# Designing a minibinder for a YdhG-like protein

Target, a YdhG-like domain-containing protein: MAHKTIKSYLASLSAERLEMVEAIRAVIAKNIGPQFEEGMQYGMPAWYLPHSEYEHGYHCDPKQPLPFASVASQKSHVGIYLFCIYCAPEEQERFVAEWKKTGCRLDMGKSCIRVKSFDQVPLPVIGRAIKRATAKKFVKAYEAVIPDAVKKKRAAKAKP

Starting binder, 70 residues: MKKPTPKEKFLLQFFYFQFDLTFQENLANPEFAYPEDLSEEQLEKVAEDFKKSGYPYIEEELELFYKYRK

The two are predicted to dock like this:
Amino acid sequence: MAHKTIKSYLASLSAERLEMVEAIRAVIAKNIGPQFEEGMQYGMPAWYLPHSEYEHGYHCDPKQPLPFASVASQKSHVGIYLFCIYCAPEEQERFVAEWKKTGCRLDMGKSCIRVKSFDQVPLPVIGRAIKRATAKKFVKAYEAVIPDAVKKKRAAKAKP
Amino acid sequence: MKKPTPKEKFLLQFFYFQFDLTFQENLANPEFAYPEDLSEEQLEKVAEDFKKSGYPYIEEELELFYKYRK
């Protein structure tokens, strides 16, 4: 079932998964920059940079706003997509080191972090990473890595 | 065993995010399986299906995927 609102999505969760998702949402909301919006994106609670703040949108689907973070309850875990953790070399190293220092398990896939229980989610580590990733830093890092074909197509459309 | 640079990891994260969206159809689905749990043959099939979906900017990302998939 596709949920159109965060409220509807949260109502679908078990009590255990709701507690995890709400805690992660709260720490992100507390630390995220004011330019980001919260909403449903790709079927999960998400934060993104709206087109009013980044006119080009998401290079893979320009009608979508640029994704920044999202959280979803999945079969065996809660998945956390934190796009900001790769936006600078020092951030990647800092995030991993801070997480490991807490003693919590770090299960970091190629696209998301997987957490299986609430006591293994170091919320302050997530919060600090979100706070360090200002909209300006994130956009600069994003523009530096998107494919050249994307930039060429955007330039062609800008010309009458 | 080679490893992607930090910038390549950032771009690949978006690519693998699109795999999650395309392969699973619903990230909230309890039966969700991550790409790293698939065989290389299964991943190649998913990548080809993704390309066929008309995803317009995939060529550079797919090249990085094949470069670092091991």

The site combines a hydrophobic patch, including target Tyr81, Phe83, Tyr86 and Tyr142, with loops bearing target Lys75 and Lys110. The binder lays its first helix across the patch, while its loops and third helix reach the edges. All structures and outcomes here are computed predictions, not measurements.

## The rim of the interface

Problem: Does P6G make the starting design a weaker binder?

Solution: It is predicted to be equivalent. Binder Pro6, early in the first helix, rests on target Pro89, whereas glycine only grazes target Tyr86 and Pro89. This edge contact seems dispensable, and the starting design stays.

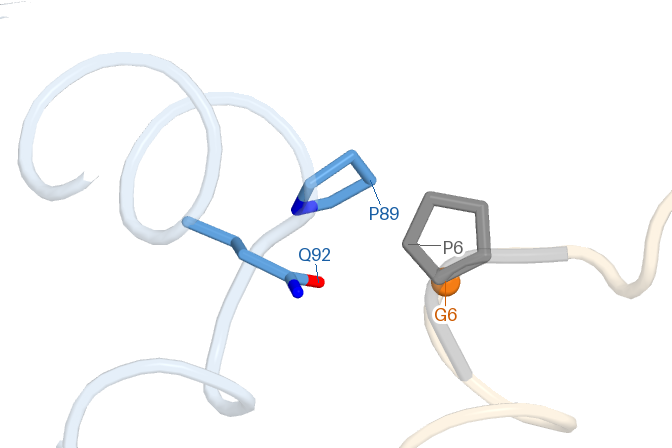
P6G near target Pro89 and Gln92, with the old side chain gray, the new one orange and target residues blue. Throughout, dashed lines are the polar contacts of just the one model drawn; the text goes by what most predictions agree on, which may be fewer bonds.

Problem: Would L21G with Y57H be a step backward?

Solution: Yes, predicted binding worsens greatly. Binder Leu21, in the first helix, lies against target Tyr42, and binder Tyr57, in a loop, against target Val150. The variant has no reliable pose. Glycine removes a hydrophobic side chain and can loosen a helix, while histidine is smaller and more polar than tyrosine, so either could contribute.

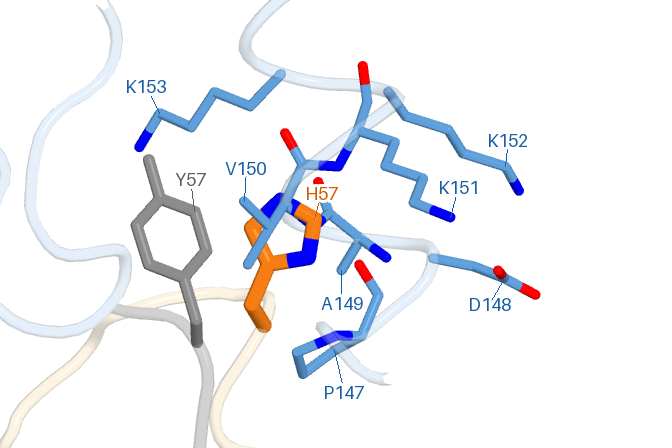
Y57H laid onto the earlier pose, near target residues Pro147 to Lys153.

Problem: Would Y57S outcompete the starting design?

Solution: No, it would plausibly lose, and again no dependable pose emerges. Serine, like histidine, offers less nonpolar surface than tyrosine, which suggests that covering target Val150 helps seat this design.

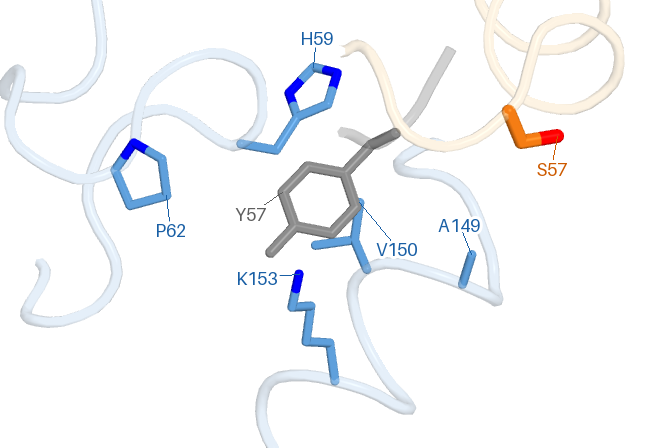
Y57S laid onto the earlier pose, near target His59, Ala149 and Val150.

## The loop after the first helix

Problem: Should I prioritize F32V?

Solution: There is no particular reason to, as predicted binding is about unchanged. Neither phenylalanine nor valine at this loop position touches the target consistently, so removing the ring appears to cost little.

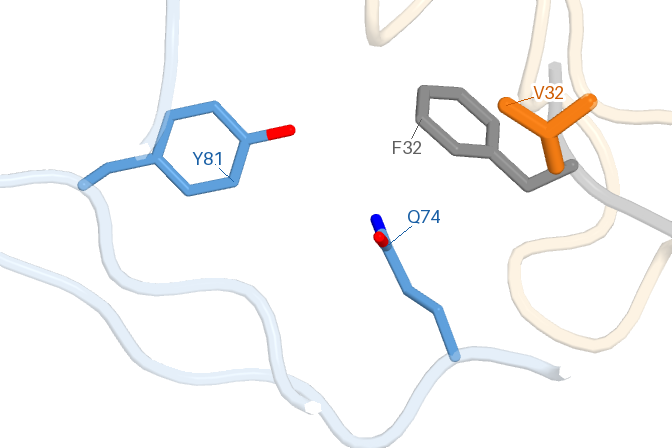
F32V near target Gln74 and Tyr81.

Problem: Consider E31I. Does it raise, lower or preserve binding?

Solution: It lowers predicted binding and leaves the pose uncertain. Binder Glu31 has no stable target contact, so the contacts do not explain this. The loop may prefer a polar or acidic residue here.

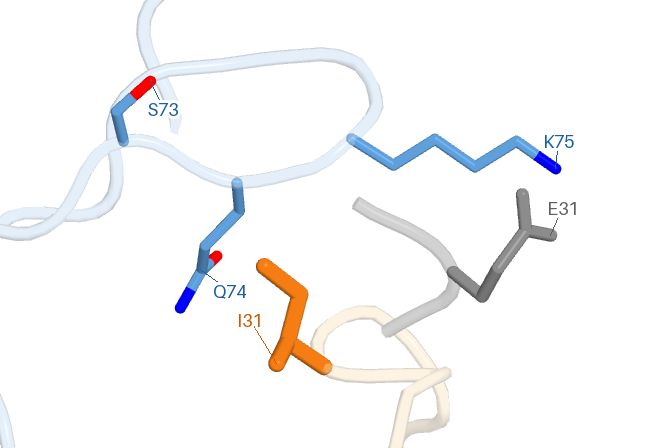
E31I laid onto the earlier pose, near target Ser73, Gln74 and Lys75.

Problem: Might P30D weaken the binder?

Solution: It is predicted to be stronger, in fact, and becomes the best design so far. Binder Pro30 only brushes target Lys75, and aspartate makes no lasting contact. A freer backbone or a negative charge near that lysine might help, but neither is established.

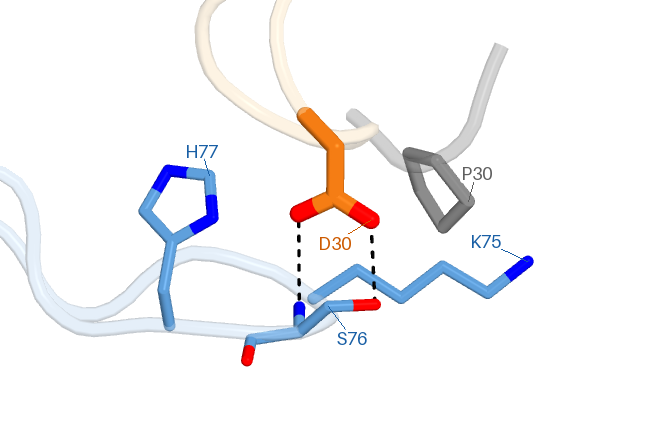
P30D near target Lys75, Ser76 and His77, with the old binder laid onto the new pose.

Problem: Would adding P35W and R69M set the binder back?

Solution: No, the model sees a large step forward, and both are carried on. Binder Pro35 has no steady contact, but Trp35 lies against target Lys110, whose long side chain suits an aromatic face. Binder position 69, near the chain's end, engages the target as neither arginine nor methionine.

The pose also shifts: binder Gln18 trades packing on target Tyr58 and Cys60 for Tyr42, and binder Leu21 gains target Met44. Tryptophan is the more visible explanation, though its effect is not isolated.

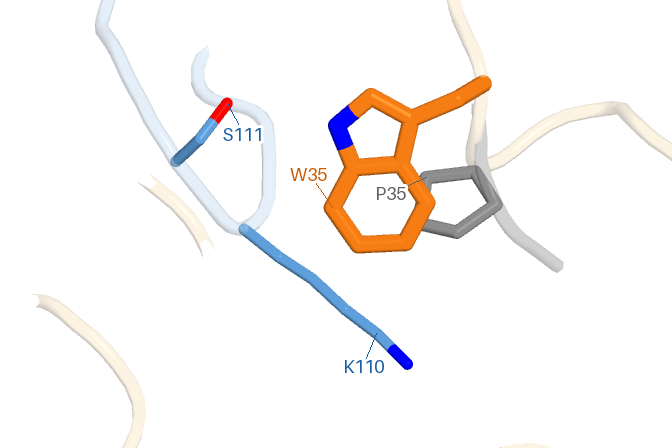
P35W near target Lys110 and Ser111, with the old binder laid onto the new pose.

Problem: Would A33P outcompete the best design so far?

Solution: No, it is expected to lose badly. Binder Ala33 skims target Ser76 and His77, and proline skims only Ser76. Farther away, binder Gln18, Tyr55 and Pro56 all lose target Tyr42. Proline's restricted backbone may reshape the loop and disturb how the whole binder sits.

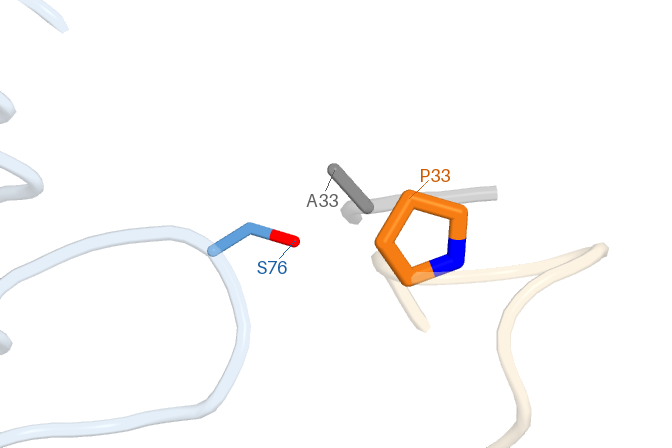
A33P beside target Ser76.

Problem: Does F32H with Y55R deserve priority?

Solution: Yes, predicted binding rises, making this the best design so far. Unlike phenylalanine, binder His32 settles against target Ser76, a fitting neighbor for a polar ring. In another loop, Arg55 keeps little of binder Tyr55's contact with target Tyr42.

The backbones of binder Leu27 and Ala28 gain hydrogen bonds to target Lys75, while a salt bridge that binder Asp30 had by now formed with it disappears. Neither mutation can be credited alone.

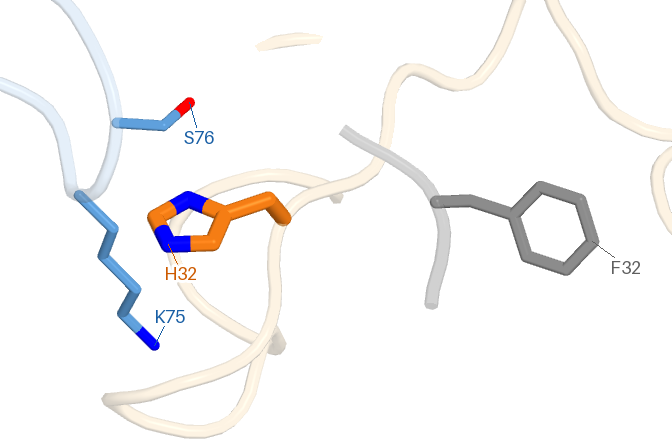
F32H near target Lys75 and Ser76, with the old binder laid onto the new pose.

## The second helix and the middle of the first

Problem: Consider E40R with K45E. What happens to binding?

Solution: Predicted binding drops sharply. Both charge reversals lie in the binder's second helix, without steady target contacts before or after. Yet binder Leu21 moves from target Met44 and Tyr81 to Tyr42, and binder Gln24 loses target Gln74. An indirect effect on fold or electrostatics is possible.

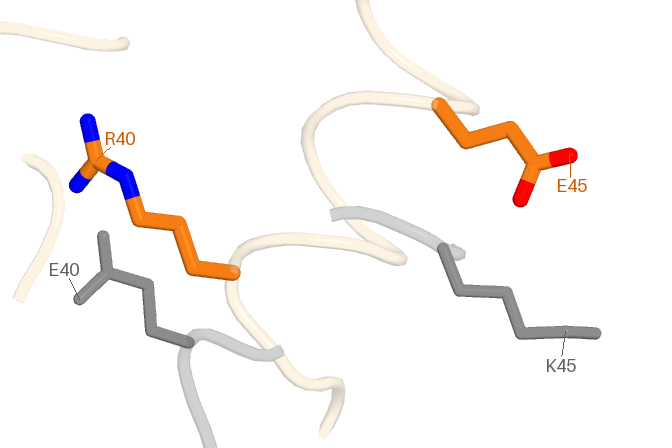
E40R and K45E, with no target residue close enough to be drawn.

Problem: Could you tell me whether Y16T with Q18V gives a weaker binder?

Solution: Yes, a much weaker one is predicted. Binder Tyr16 covers target Lys110 and Ser111; threonine keeps Ser111 but exchanges the lysine packing for a hydrogen bond to its backbone. Valine cannot make binder Gln18's hydrogen bond to target Tyr58 and leans on target Tyr42 instead. Both newcomers are β-branched, which may also strain the first helix.

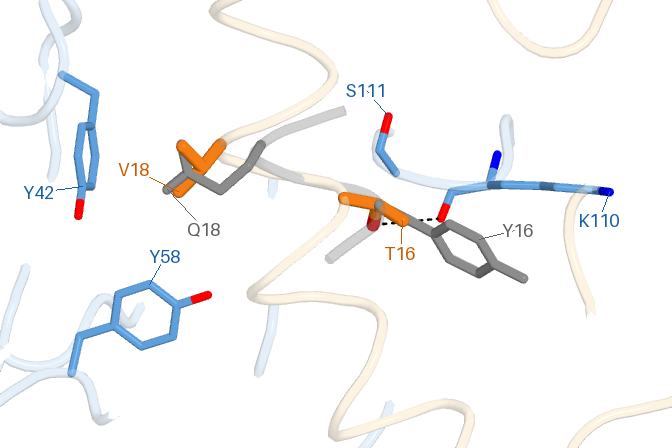
Y16T and Q18V among target Tyr42, Tyr58, Lys110 and Ser111.

## Around target Lys75 and the central patch

Problem: Would A28N be a step backward?

Solution: The prediction is more like standing still, so Ala28 remains. This binder loop residue hydrogen-bonds to target Lys75 through its backbone, which asparagine does too. That probably explains the tolerance.

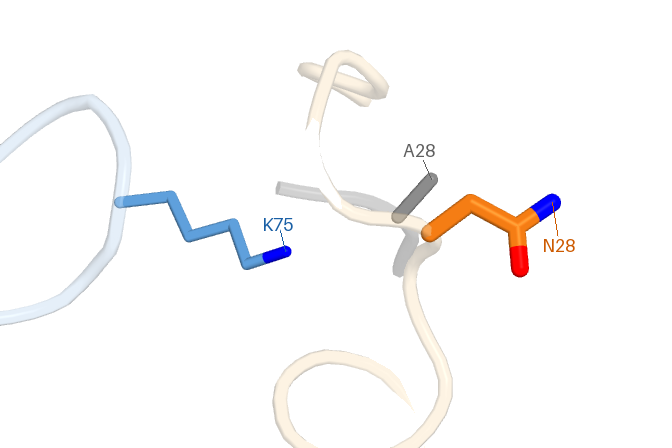
A28N beside target Lys75.

Problem: Would F17M with L27H outcompete the best design so far?

Solution: Plausibly not; they look evenly matched, and neither mutation is kept. In the first helix, Met17 touches the same target residues as Phe17: Tyr42, Met44, Tyr81 and Phe83. A flexible hydrophobic chain can apparently stand in for the ring. Binder His27 loses leucine's packing and backbone bond with target Lys75, perhaps offset by gains such as binder Tyr34's hydrogen bond to target Asp107.

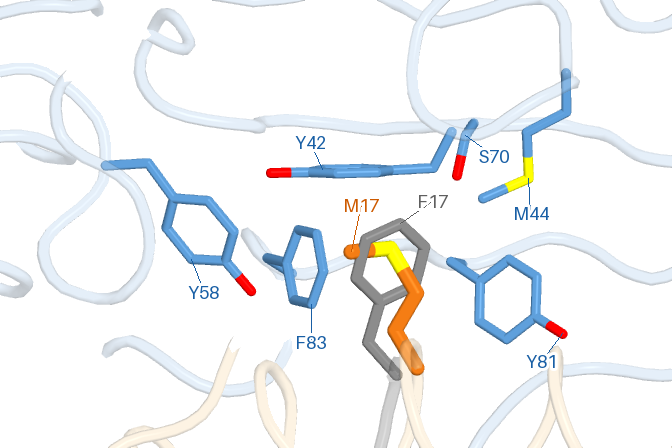
F17M among target Tyr42, Met44, Tyr81 and Phe83.

Problem: Should I put L27Y with K45E ahead of other candidates?

Solution: Nothing argues for it, since predicted binding holds level. Binder Tyr27 also lets go of target Lys75, and binder His32 leaves target Ser76, so these contacts seem expendable. Binder Glu45 stays clear of the target. Its tolerance here casts suspicion on E40R in the earlier pair, without proving it responsible.

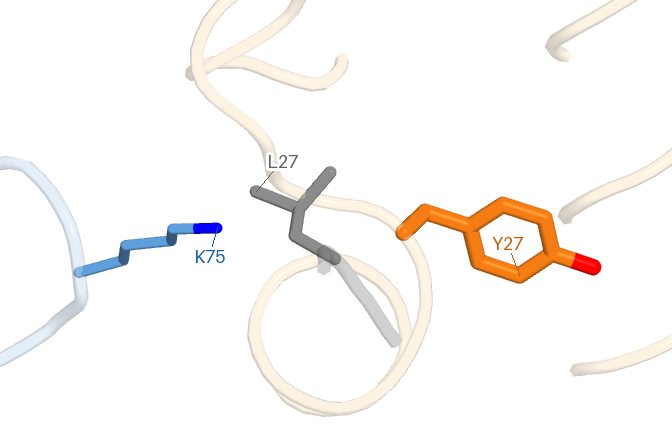
L27Y near target Lys75.

## The aromatic face of the first helix

Problem: Consider F10V with E36D. Is binding raised, lowered or preserved?

Solution: It is lowered greatly in the model. Binder Phe10 nestles among target Phe83, Tyr86, Cys87, Phe138, Ala141, Tyr142 and Val145. Valine reaches only target Cys87, Pro89 and Val145, and the pose shifts. In the loop, binder Glu36 forms a salt bridge with target Arg114 and a hydrogen bond to the backbone of target Lys110; the shorter aspartate has just a salt bridge to Lys110. Either loss of reach could matter.

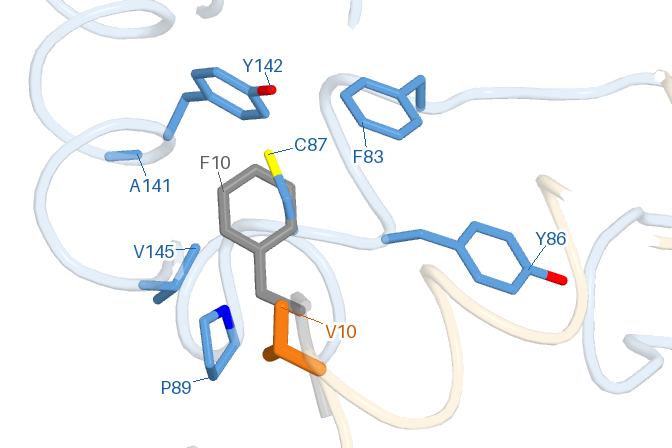
F10V near target Phe83, Tyr86, Cys87, Pro89 and Val145.

Problem: Is the binder weaker with F10Y and E60A?

Solution: Yes, it is predicted to be weaker. Binder Tyr10 keeps phenylalanine's neighbors except target Phe138, and its hydroxyl may suit this nonpolar pocket poorly. In the third helix, alanine retains little of binder Glu60's contact with target Pro147. The two effects cannot be separated.

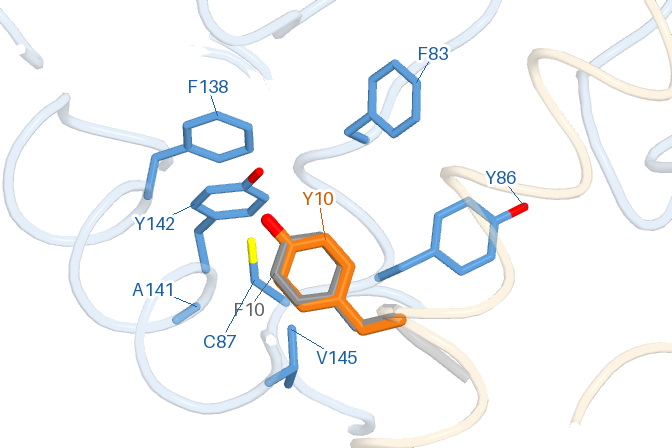
F10Y among target Phe83, Tyr86, Phe138, Tyr142 and Val145.

Problem: Would Q13I with F14Y lose ground?

Solution: Yes, predicted binding worsens markedly. Binder Ile13 still touches target Phe83 and Tyr86 but cannot make glutamine's hydrogen bond to the backbone of target Lys110. Binder Tyr14 keeps phenylalanine's contacts with target Tyr58, His59, Phe83 and Tyr142, and adds hydrogen bonds to target Tyr58 and Pro67. However, binder Phe10 loses target Phe83 and binder Leu21 loses target Tyr81, suggesting that the pair unsettles the helix's fit.

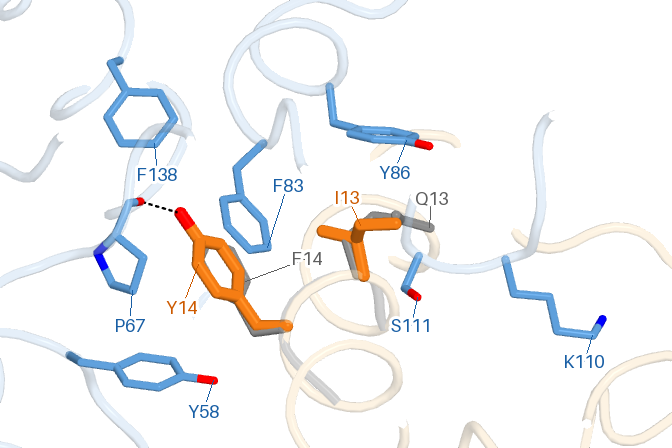
F14Y and Q13I near target Tyr58, Pro67, Phe83, Tyr86 and Lys110.

## What the target wants

The best design overall carries P30D, F32H, P35W, Y55R and R69M. It is predicted to bind far better than the start, with a confidently modelled interface.

Final binder: MKKPTPKEKFLLQFFYFQFDLTFQENLANDEHAYWEDLSEEQLEKVAEDFKKSGRPYIEEELELFYKYMK

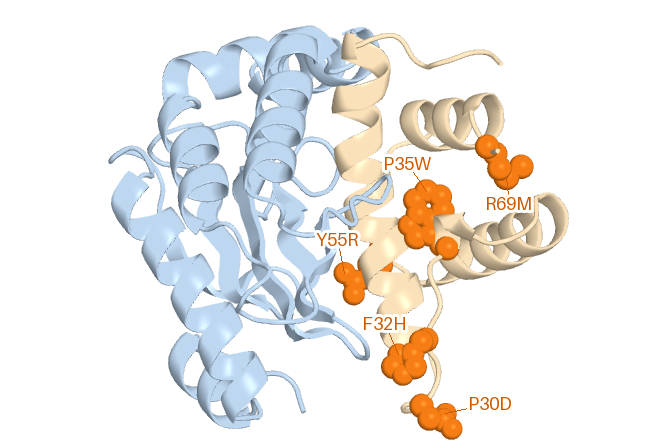
The final complex, with the target pale blue, the binder pale orange and side chains that differ from the start as orange spheres.

The predictions favor a hydrophobic face on the binder's first helix: phenylalanine at 10 and 14, phenylalanine or possibly methionine at 17, and leucine at 21. Around it they favor binder Tyr16 against target Lys110, and hydrogen bonds from binder Gln13, Gln18 and Asp20 to the target's Lys110 backbone, Tyr58 and Tyr81, respectively. Much of this evidence comes from paired mutations, and Asp20 is never varied.

In the binder's loops, the favored combination has Asp30, His32, Trp35 against target Lys110, and Glu36 reaching target Arg114. Binder positions 6, 27 and 28 look tolerant.

The predictions argue against proline at binder position 33, isoleucine at 31 and serine at 57. They also caution against shrinking or hydroxylating the core phenylalanines, replacing the helix's glutamines with branched hydrophobic residues, and assuming that charges away from the interface can be reversed freely.